Researcher: The binder covers an exposed strand of the target, a pathogenicity island protein, along with a neighbouring strand and nearby loops.

The target sequence is: MKQQVVITKSIVGWFNVKDVKGNLLLNIAPDVFKKHFPEVSPNISIACMELDINRIVELKDKKVSV

The starting design, an 83-residue minibinder, is: GTVYINIKPSELASEGKIFKVIKRVVAKMNGGEVEEDLARHLFDRVRAKLPSLKSVAQIALEIMRVVKEDAGYNVPFFIEDDN

Computed backbone of the complex, before any changes:
Amino acid sequence: MKQQVVITKSIVGWFNVKDVKGNLLLNIAPDVFKKHFPEVSPNISIACMELDINRIVELKDKKVSV
Amino acid sequence: GTVYINIKPSELASEGKIFKVIKRVVAKMNGGEVEEDLARHLFDRVRAKLPSLKSVAQIALEIMRVVKEDAGYNVPFFIEDDN
């Protein structure tokens, strides 16, 4: 099951993944983002795409954080 | 599923430019050929919503929505700043 998301880069270089209403789903460090979203250029300002909900849940469930 | 659209914000700044982007989406779905009737249909759907769309991201999401509804393709938008 897939969900539309908008990905933006914060001023400190982390990536915010939001739903279409603007609710924050994930806040991802650059190294983690590059590893899990290799299809997305790190130079984007905005990415609009679909994500599998399992990818969102899996990334949220990781206990390791910066 | 590796078809995507890479654009600048200025490419969504007018109806004419939005139509060109929609033609590129249709061409990418069809291996390079623009299906004119489909492109016009998708554009008409997006144009009907344009007064309520307040940002480049909202316009891109609407294009993605109508493409998925009417053609069944997921085509991500990657938007890089002009500068």

How do they meet?

Modeller: The binder's second strand pairs with the target's through backbone hydrogen bonds, from Phe77 to target Cys48 and from Ile79 to target Ser45 and Ile46. Its fourth helix lies across target Gln4, Val6, Val20, Cys48 and Met49. Every structure and effect here comes from comparing computed interfaces, and none is measured.

Researcher: Take the binder swaps Ser55→Thr/Pro76→Asn/Glu80→Tyr. Loop residue Ser55 has no lasting contact; on the pairing strand, Pro76 touches target Met49 and Glu80 touches target Ile44.

Modeller: The calculation favors this candidate, which becomes the template for further swaps. Asn76 keeps the Met49 contact and hydrogen-bonds to the backbone of target Glu50, while Tyr80 spreads over target Ser41, Asn43 and Ile44. Either could explain the gain. Thr55 stays out of contact.

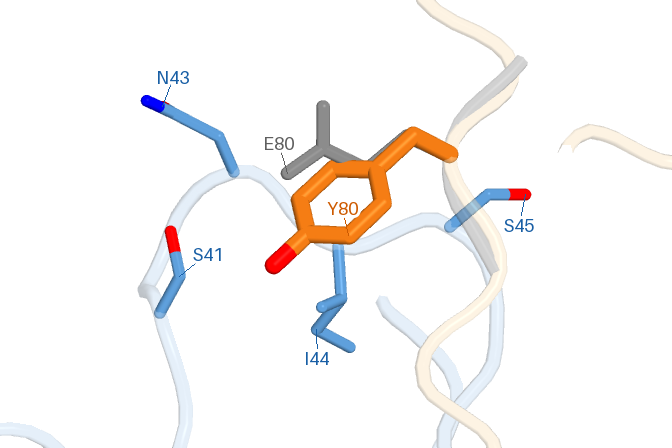
Glu80→Tyr near target Ser41, Asn43 and Ile44, with the old side chain gray, the new one orange and target residues blue. In every panel, a dashed line is a polar contact in that particular model; the description keeps to bonds found in a majority of the models.

Researcher: What about Ala57→Arg/Phe77→Tyr/Tyr80→His? Helix residue Ala57 rests on target Val6, Phe77 pairs with target Cys48, and Tyr80 covers the target loop around Asn43.

Modeller: It is strongly disfavored, with no reliable placement of the binder. A long, charged arginine may fit poorly against a valine, but the three effects cannot be separated.

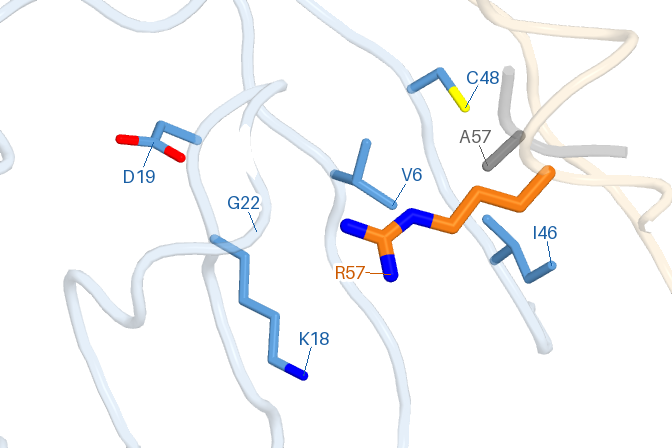
Ala57→Arg near target Val6, Ile46 and Cys48.

Researcher: And Arg65→Leu/Phe78→Asp/Asp82→Asn? Helix residue Arg65 grazes target Gln4, strand residue Phe78 sits against target Val40 and Ala47, and loop residue Asp82 has no regular partner.

Modeller: The calculation heavily disfavors it and settles on no dependable complex. Putting a carboxylate where a ring covers nonpolar side chains is a plausible cause, though that swap is not isolated.

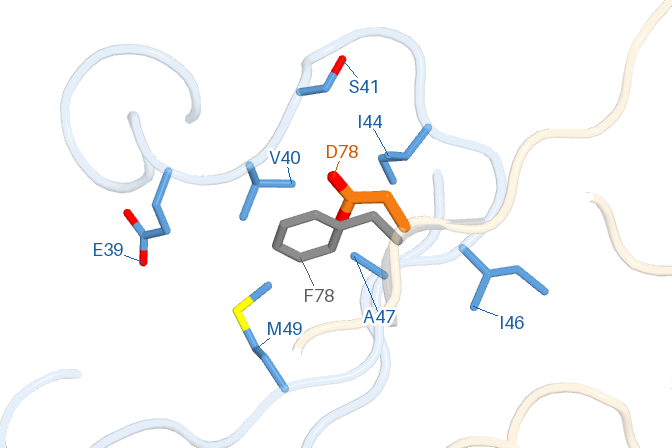
Phe78→Asp near target Val40, Ala47 and Met49.

Researcher: Consider Ala60→Pro/Val75→Ile. From the helix, Ala60 presses on target Cys48, which Val75 brushes from the strand.

Modeller: This is disfavored. Both contacts persist, and binder Leu61 also reaches that cysteine, so the contacts don't explain it. Proline may strain the helix, since it lacks a backbone amide hydrogen.

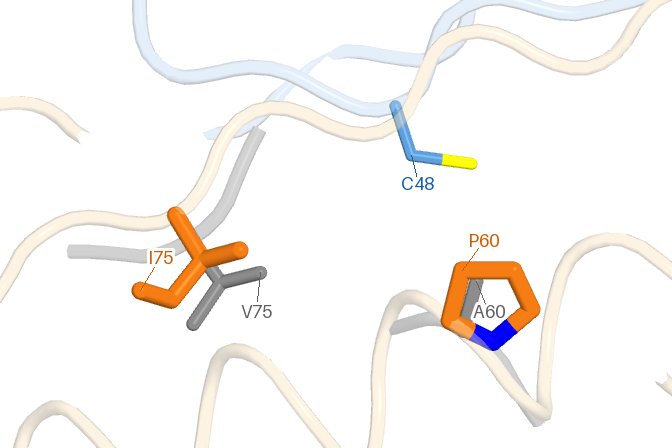
Ala60→Pro/Val75→Ile beside target Cys48.

Researcher: How does Ala57→Met/Val75→Ile fare, with Ala57 on target Val6 and Val75 just reaching target Cys48?

Modeller: It is strongly disfavored. Met57 still meets Val6, and Ile75 skims target Cys48 and Met49. However, binder Ala60 leaves the cysteine and binder Asn76 loses its hydrogen bond. Extra bulk at 57 may shift the binder, although Ile75 could contribute.

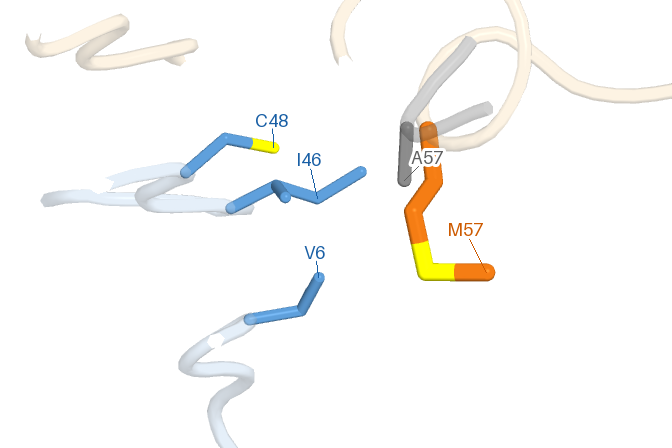
Ala57→Met near target Val6, Ile46 and Cys48.

Researcher: Pro9→Ile/Ala13→Ser alters the first helix, where neither residue consistently touches the target. What happens?

Modeller: The calculation strongly favors it, making it the template. Ile9 lightly touches target Ser45, Ser13 has no stable contact, and binder Val56 now rests on target Ile46. Replacing proline may let the helices settle differently, but these small contact changes hardly explain so large a gain.

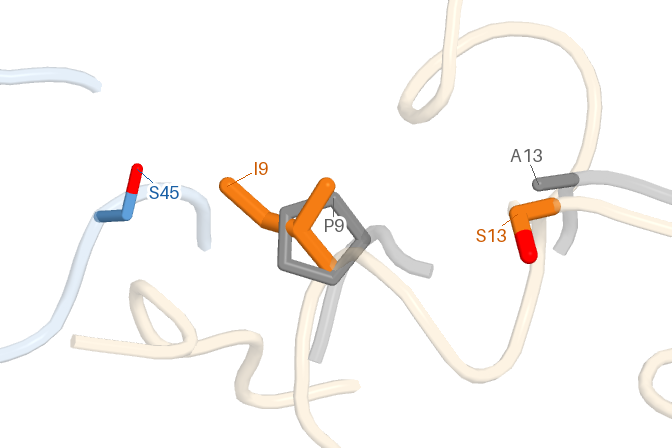
Pro9→Ile/Ala13→Ser with target Ser45.

Researcher: Next is Val75→Arg/Tyr80→Phe. Val75 brushes target Cys48, and Tyr80 lies over target Ser41, Asn43 and Ile44.

Modeller: This candidate is disfavored by a wide margin. Phe80 covers the same loop, while Arg75 finds no steady partner and binder Leu61 reaches the cysteine. Suspicion therefore falls on arginine, which replaces a nonpolar, strand-favoring valine with a flexible charge.

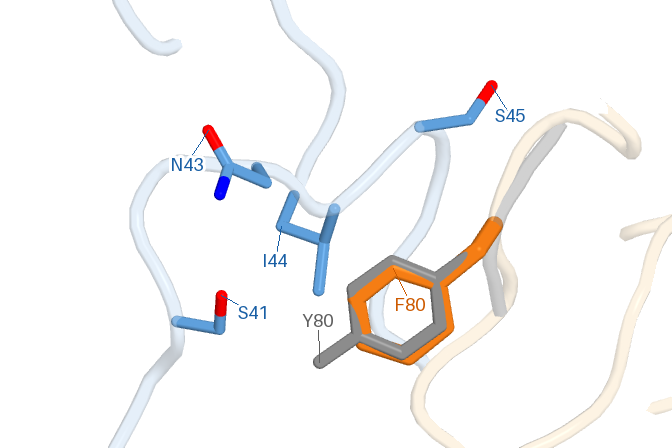
Tyr80→Phe beside target Ser41, Asn43 and Ile44.

Researcher: What of Met64→Tyr/Phe77→Arg? Helix residue Met64 touches target Gln4, Cys48 and Met49, and Phe77 bonds to that cysteine's backbone.

Modeller: It is strongly disfavored, and the binder's position becomes uncertain. Arginine could make the same backbone bond, so the phenylalanine ring may matter for supporting the binder's fold. The tyrosine could share responsibility.

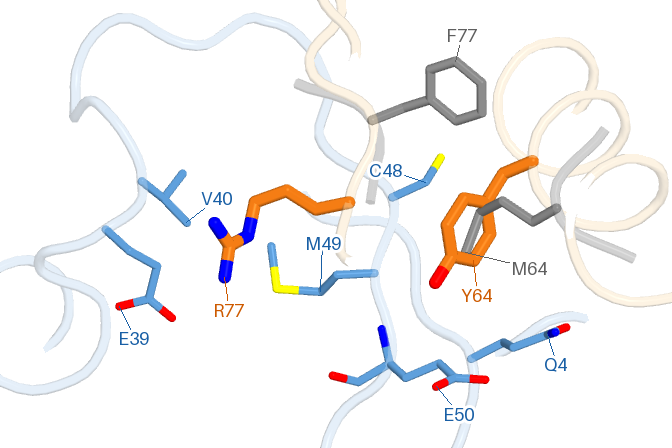
Met64→Tyr/Phe77→Arg near target Gln4, Cys48 and Met49.

Researcher: And Asn6→Pro/Met64→Ile? Asn6, in the binder's first strand, has no lasting contact, while Met64 spans target Gln4, Cys48 and Met49.

Modeller: The calculation has no clear preference, so the template stays. Ile64 keeps Gln4 and Cys48 but misses Met49, and Pro6 remains out of contact. Binder Ala57, Ala60 and Asn74 also lose contacts, suggesting some slack in this packing.

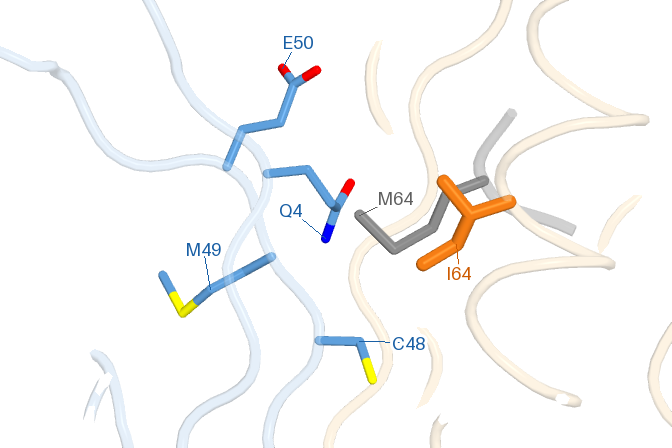
Met64→Ile near target Gln4, Cys48 and Met49.

Researcher: Ala60→Val/Leu61→Ile changes helix neighbours. Ala60 meets target Cys48, and Leu61 meets target Gln4, Val6 and Val20.

Modeller: The pair is disfavored. Val60 holds the cysteine, but Ile61 retains only Val20. Both new side chains branch close to the backbone, which generally suits helices less well, and isoleucine may lack leucine's reach here.

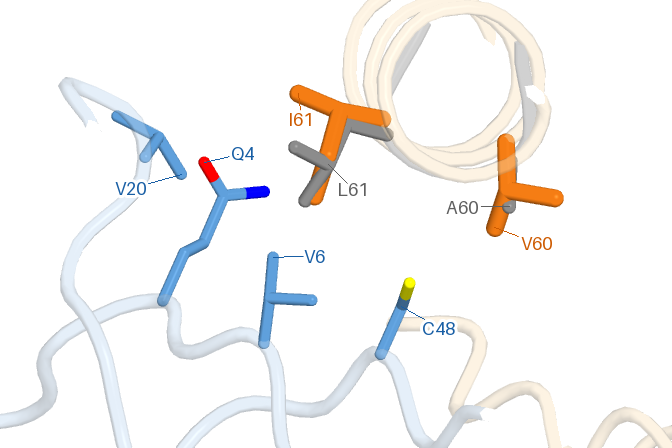
Ala60→Val/Leu61→Ile near target Gln4, Val6, Val20 and Cys48.

Researcher: How about Leu61→Tyr/Phe78→Leu/Ile79→Glu? Leu61 covers that same patch, Phe78 faces target Ala47, and Ile79 lies against target Ile46 within the strand pairing.

Modeller: The calculation strongly disfavors it, yielding no trustworthy arrangement. A charge beside target Ile46 or a bulky ring against the target's valines could be responsible, but no single swap can be blamed.

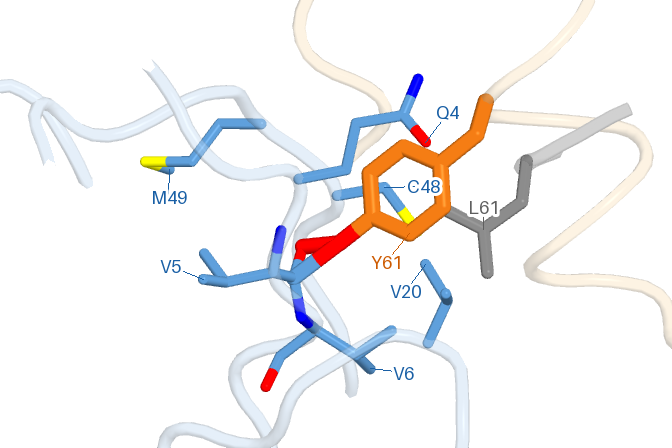
Leu61→Tyr near target Gln4, Val6 and Val20.

Researcher: Take His41→Arg/Asn74→Gln. Binder His41, in the third helix, has no regular target partner, and strand residue Asn74 touches target Glu50.

Modeller: This is favored and becomes the template. Gln74 keeps Glu50 and hydrogen-bonds to target Gln4, perhaps because its extra methylene extends the amide's reach. Arg41 makes no steady contact, though an indirect effect is possible. Binder Phe78 gains target Met49, while binder Ala57 and Met64 release target Val6 and Gln4, respectively.

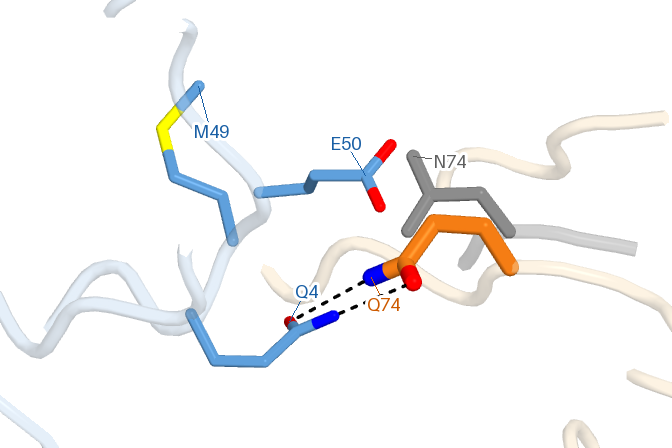
Asn74→Gln near target Gln4, Met49 and Glu50.

Researcher: What follows from Tyr73→Gln/Gln74→Ser? Loop residue Tyr73 has no stable contact, and Gln74 links target Gln4 and Glu50.

Modeller: It is neither favored nor disfavored, and is not kept. Ser74 hydrogen-bonds to Glu50 instead of Gln4, and Gln73 stays clear. One bond may substitute for the other, helped by binder Ala57 and Met64 regaining their contacts.

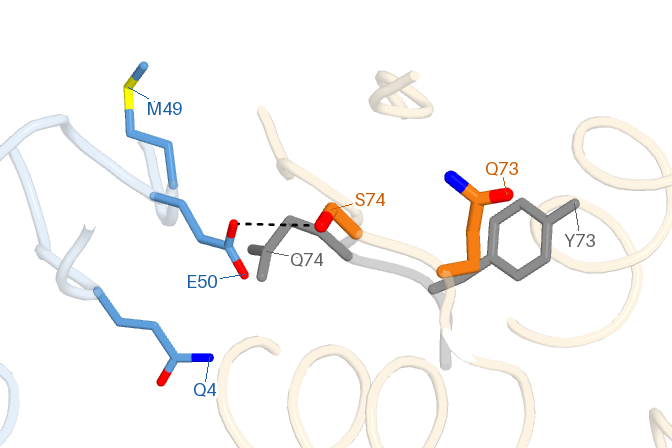
Tyr73→Gln/Gln74→Ser near target Gln4 and Glu50.

Researcher: And Gln74→Glu/Phe78→Tyr? Gln74 bonds to target Gln4 and touches target Glu50; Phe78 rests on target Ala47 and Met49.

Modeller: The calculation disfavors it. Glu74 forms a salt bridge with target Lys2, but loses the Gln4 bond and sits near the negative Glu50. Tyr78 keeps only Ala47. Repulsion, reduced packing or both may outweigh the new bridge.

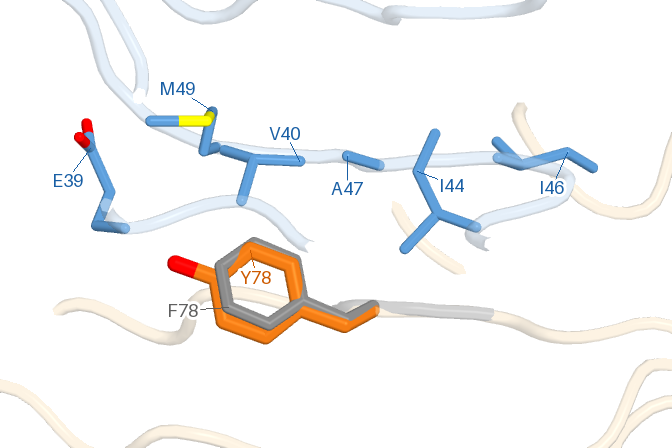
Phe78→Tyr near target Val40, Ala47 and Met49.

Researcher: Consider Gln74→Tyr/Tyr80→Phe, at opposite ends of the strand, where Gln74 meets target Gln4 and Glu50 and Tyr80 covers the target loop.

Modeller: It comes out about level, leaving the template unchanged. Tyr74 lies against target Lys2 and Glu50, and Phe80 preserves the loop contacts. The hydroxyl at 80 appears dispensable, which strengthens the earlier suspicion of Arg75.

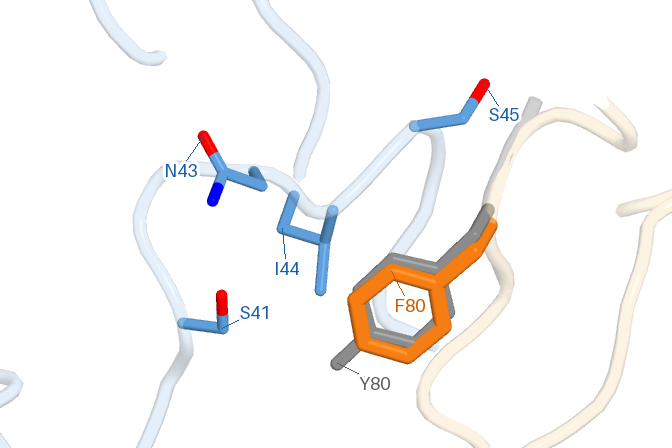
Tyr80→Phe with target Ser41, Asn43, Ile44 and Ser45.

Researcher: What about Phe78→Leu/Ile79→Met? Phe78 touches target Ala47 and Met49, and Ile79 pairs with target Ser45 and Ile46.

Modeller: The calculation is essentially indifferent, and the template stands. Leu78 shifts to target Val40 and Ile44, while Met79 preserves the backbone bonds and Ile46 packing. Both positions seem to accept another nonpolar shape, making leucine a less likely culprit in its earlier combination.

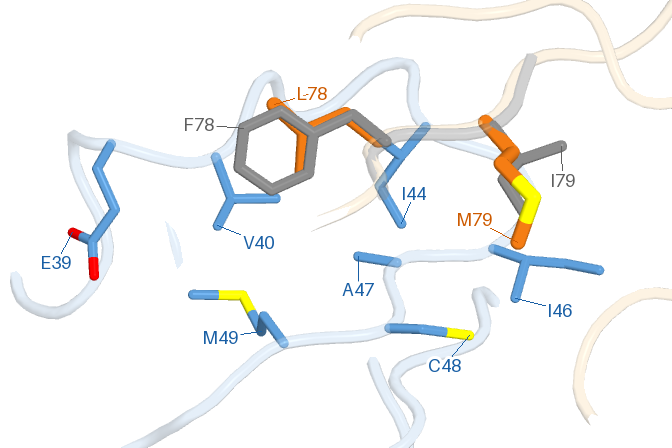
Phe78→Leu/Ile79→Met near target Val40, Ile44, Ile46 and Ala47.

Researcher: How does Met64→Tyr/Phe77→Met/Tyr80→Phe compare? Met64 touches target Cys48 and Met49, Phe77 pairs with that cysteine, and Tyr80 lies on the target loop.

Modeller: It is disfavored. Those contacts survive and Tyr64 adds target Gln4, but binder Gln74 loses its partners and binder Ala60 leaves the cysteine. The ring at 64 may displace its neighbours, or losing the ring at 77 may loosen the fold.

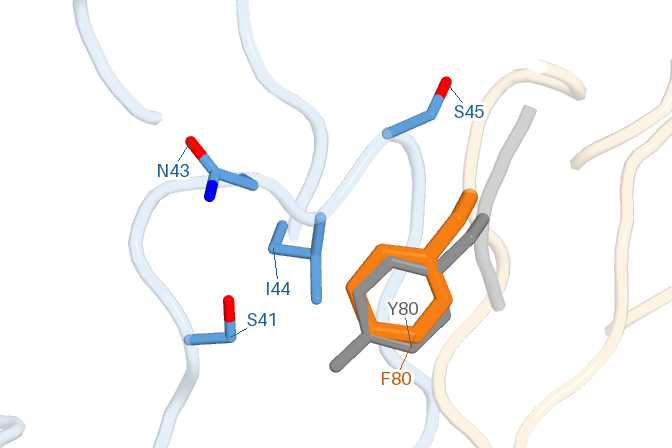
Tyr80→Phe near target Ser41, Asn43 and Ile44.

Researcher: And Val56→Ile/Asn76→Val/Tyr80→Thr? Helix residue Val56 meets target Ile46, Asn76 touches target Met49 and bonds to target Glu50's backbone, and Tyr80 covers the loop.

Modeller: The calculation disfavors this candidate. Ile56 and Val76 keep their packing, but valine's side chain cannot hydrogen-bond, and Thr80 only skims target Asn43, Ile44 and Ser45. Binder Gln74 also loses its bond. Lost hydrogen bonds and thinner loop coverage probably both contribute.

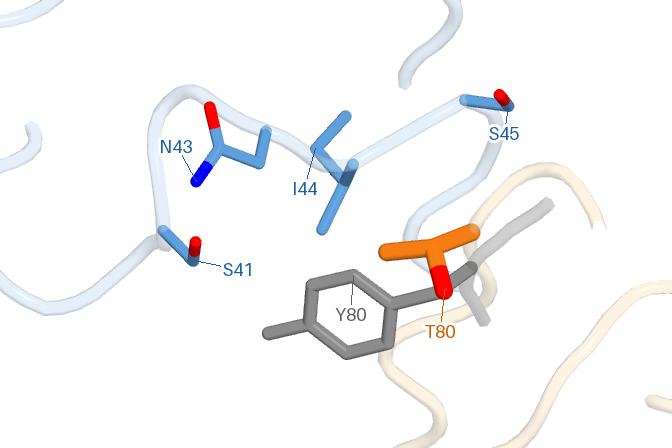
Tyr80→Thr near target Asn43, Ile44 and Ser45.

Researcher: Which design comes out best overall?

Modeller: The template carrying Pro9→Ile/Ala13→Ser/His41→Arg/Ser55→Thr/Asn74→Gln/Pro76→Asn/Glu80→Tyr. It is strongly favored over the start, and its interface is confidently predicted.

Its sequence is: GTVYINIKISELSSEGKIFKVIKRVVAKMNGGEVEEDLARRLFDRVRAKLPSLKTVAQIALEIMRVVKEDAGYQVNFFIYDDN

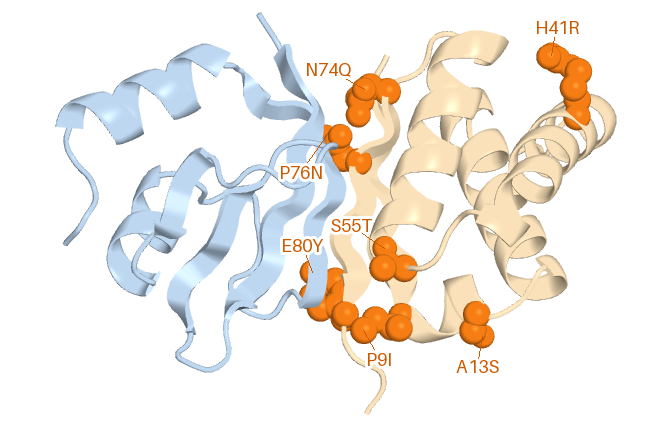
The final complex, with the target pale blue, the binder pale orange and side chains that differ from the start as orange spheres.

Researcher: So what does this target want from a binder?

Modeller: The predictions favor a strand paired through binder positions 77 and 79 with target Ser45, Ile46 and Cys48. Along it, they favor valine at 75, phenylalanine at 77, nonpolar side chains at 78 and 79, and tyrosine or phenylalanine at 80 over the target loop. Near target Glu50, they favor a hydrogen-bonding asparagine at 76 and an uncharged residue at 74. The best design also retains binder Lys68's salt bridge to that glutamate and binder Asp81's bond to target Ser45.

On the binder's fourth helix, they favor valine at 56, small alanines at 57 and 60, leucine at 61 against target Val6 and Val20, and methionine or isoleucine at 64. Ile9 with Ser13 is favored in the first helix despite little direct contact.

Candidates with charges at 75 or 77 through 79, bulk at 57, proline or valine at 60, or tyrosine at 61 or 64 are disfavored. Because the swaps come in groups, each single-position preference remains an inference.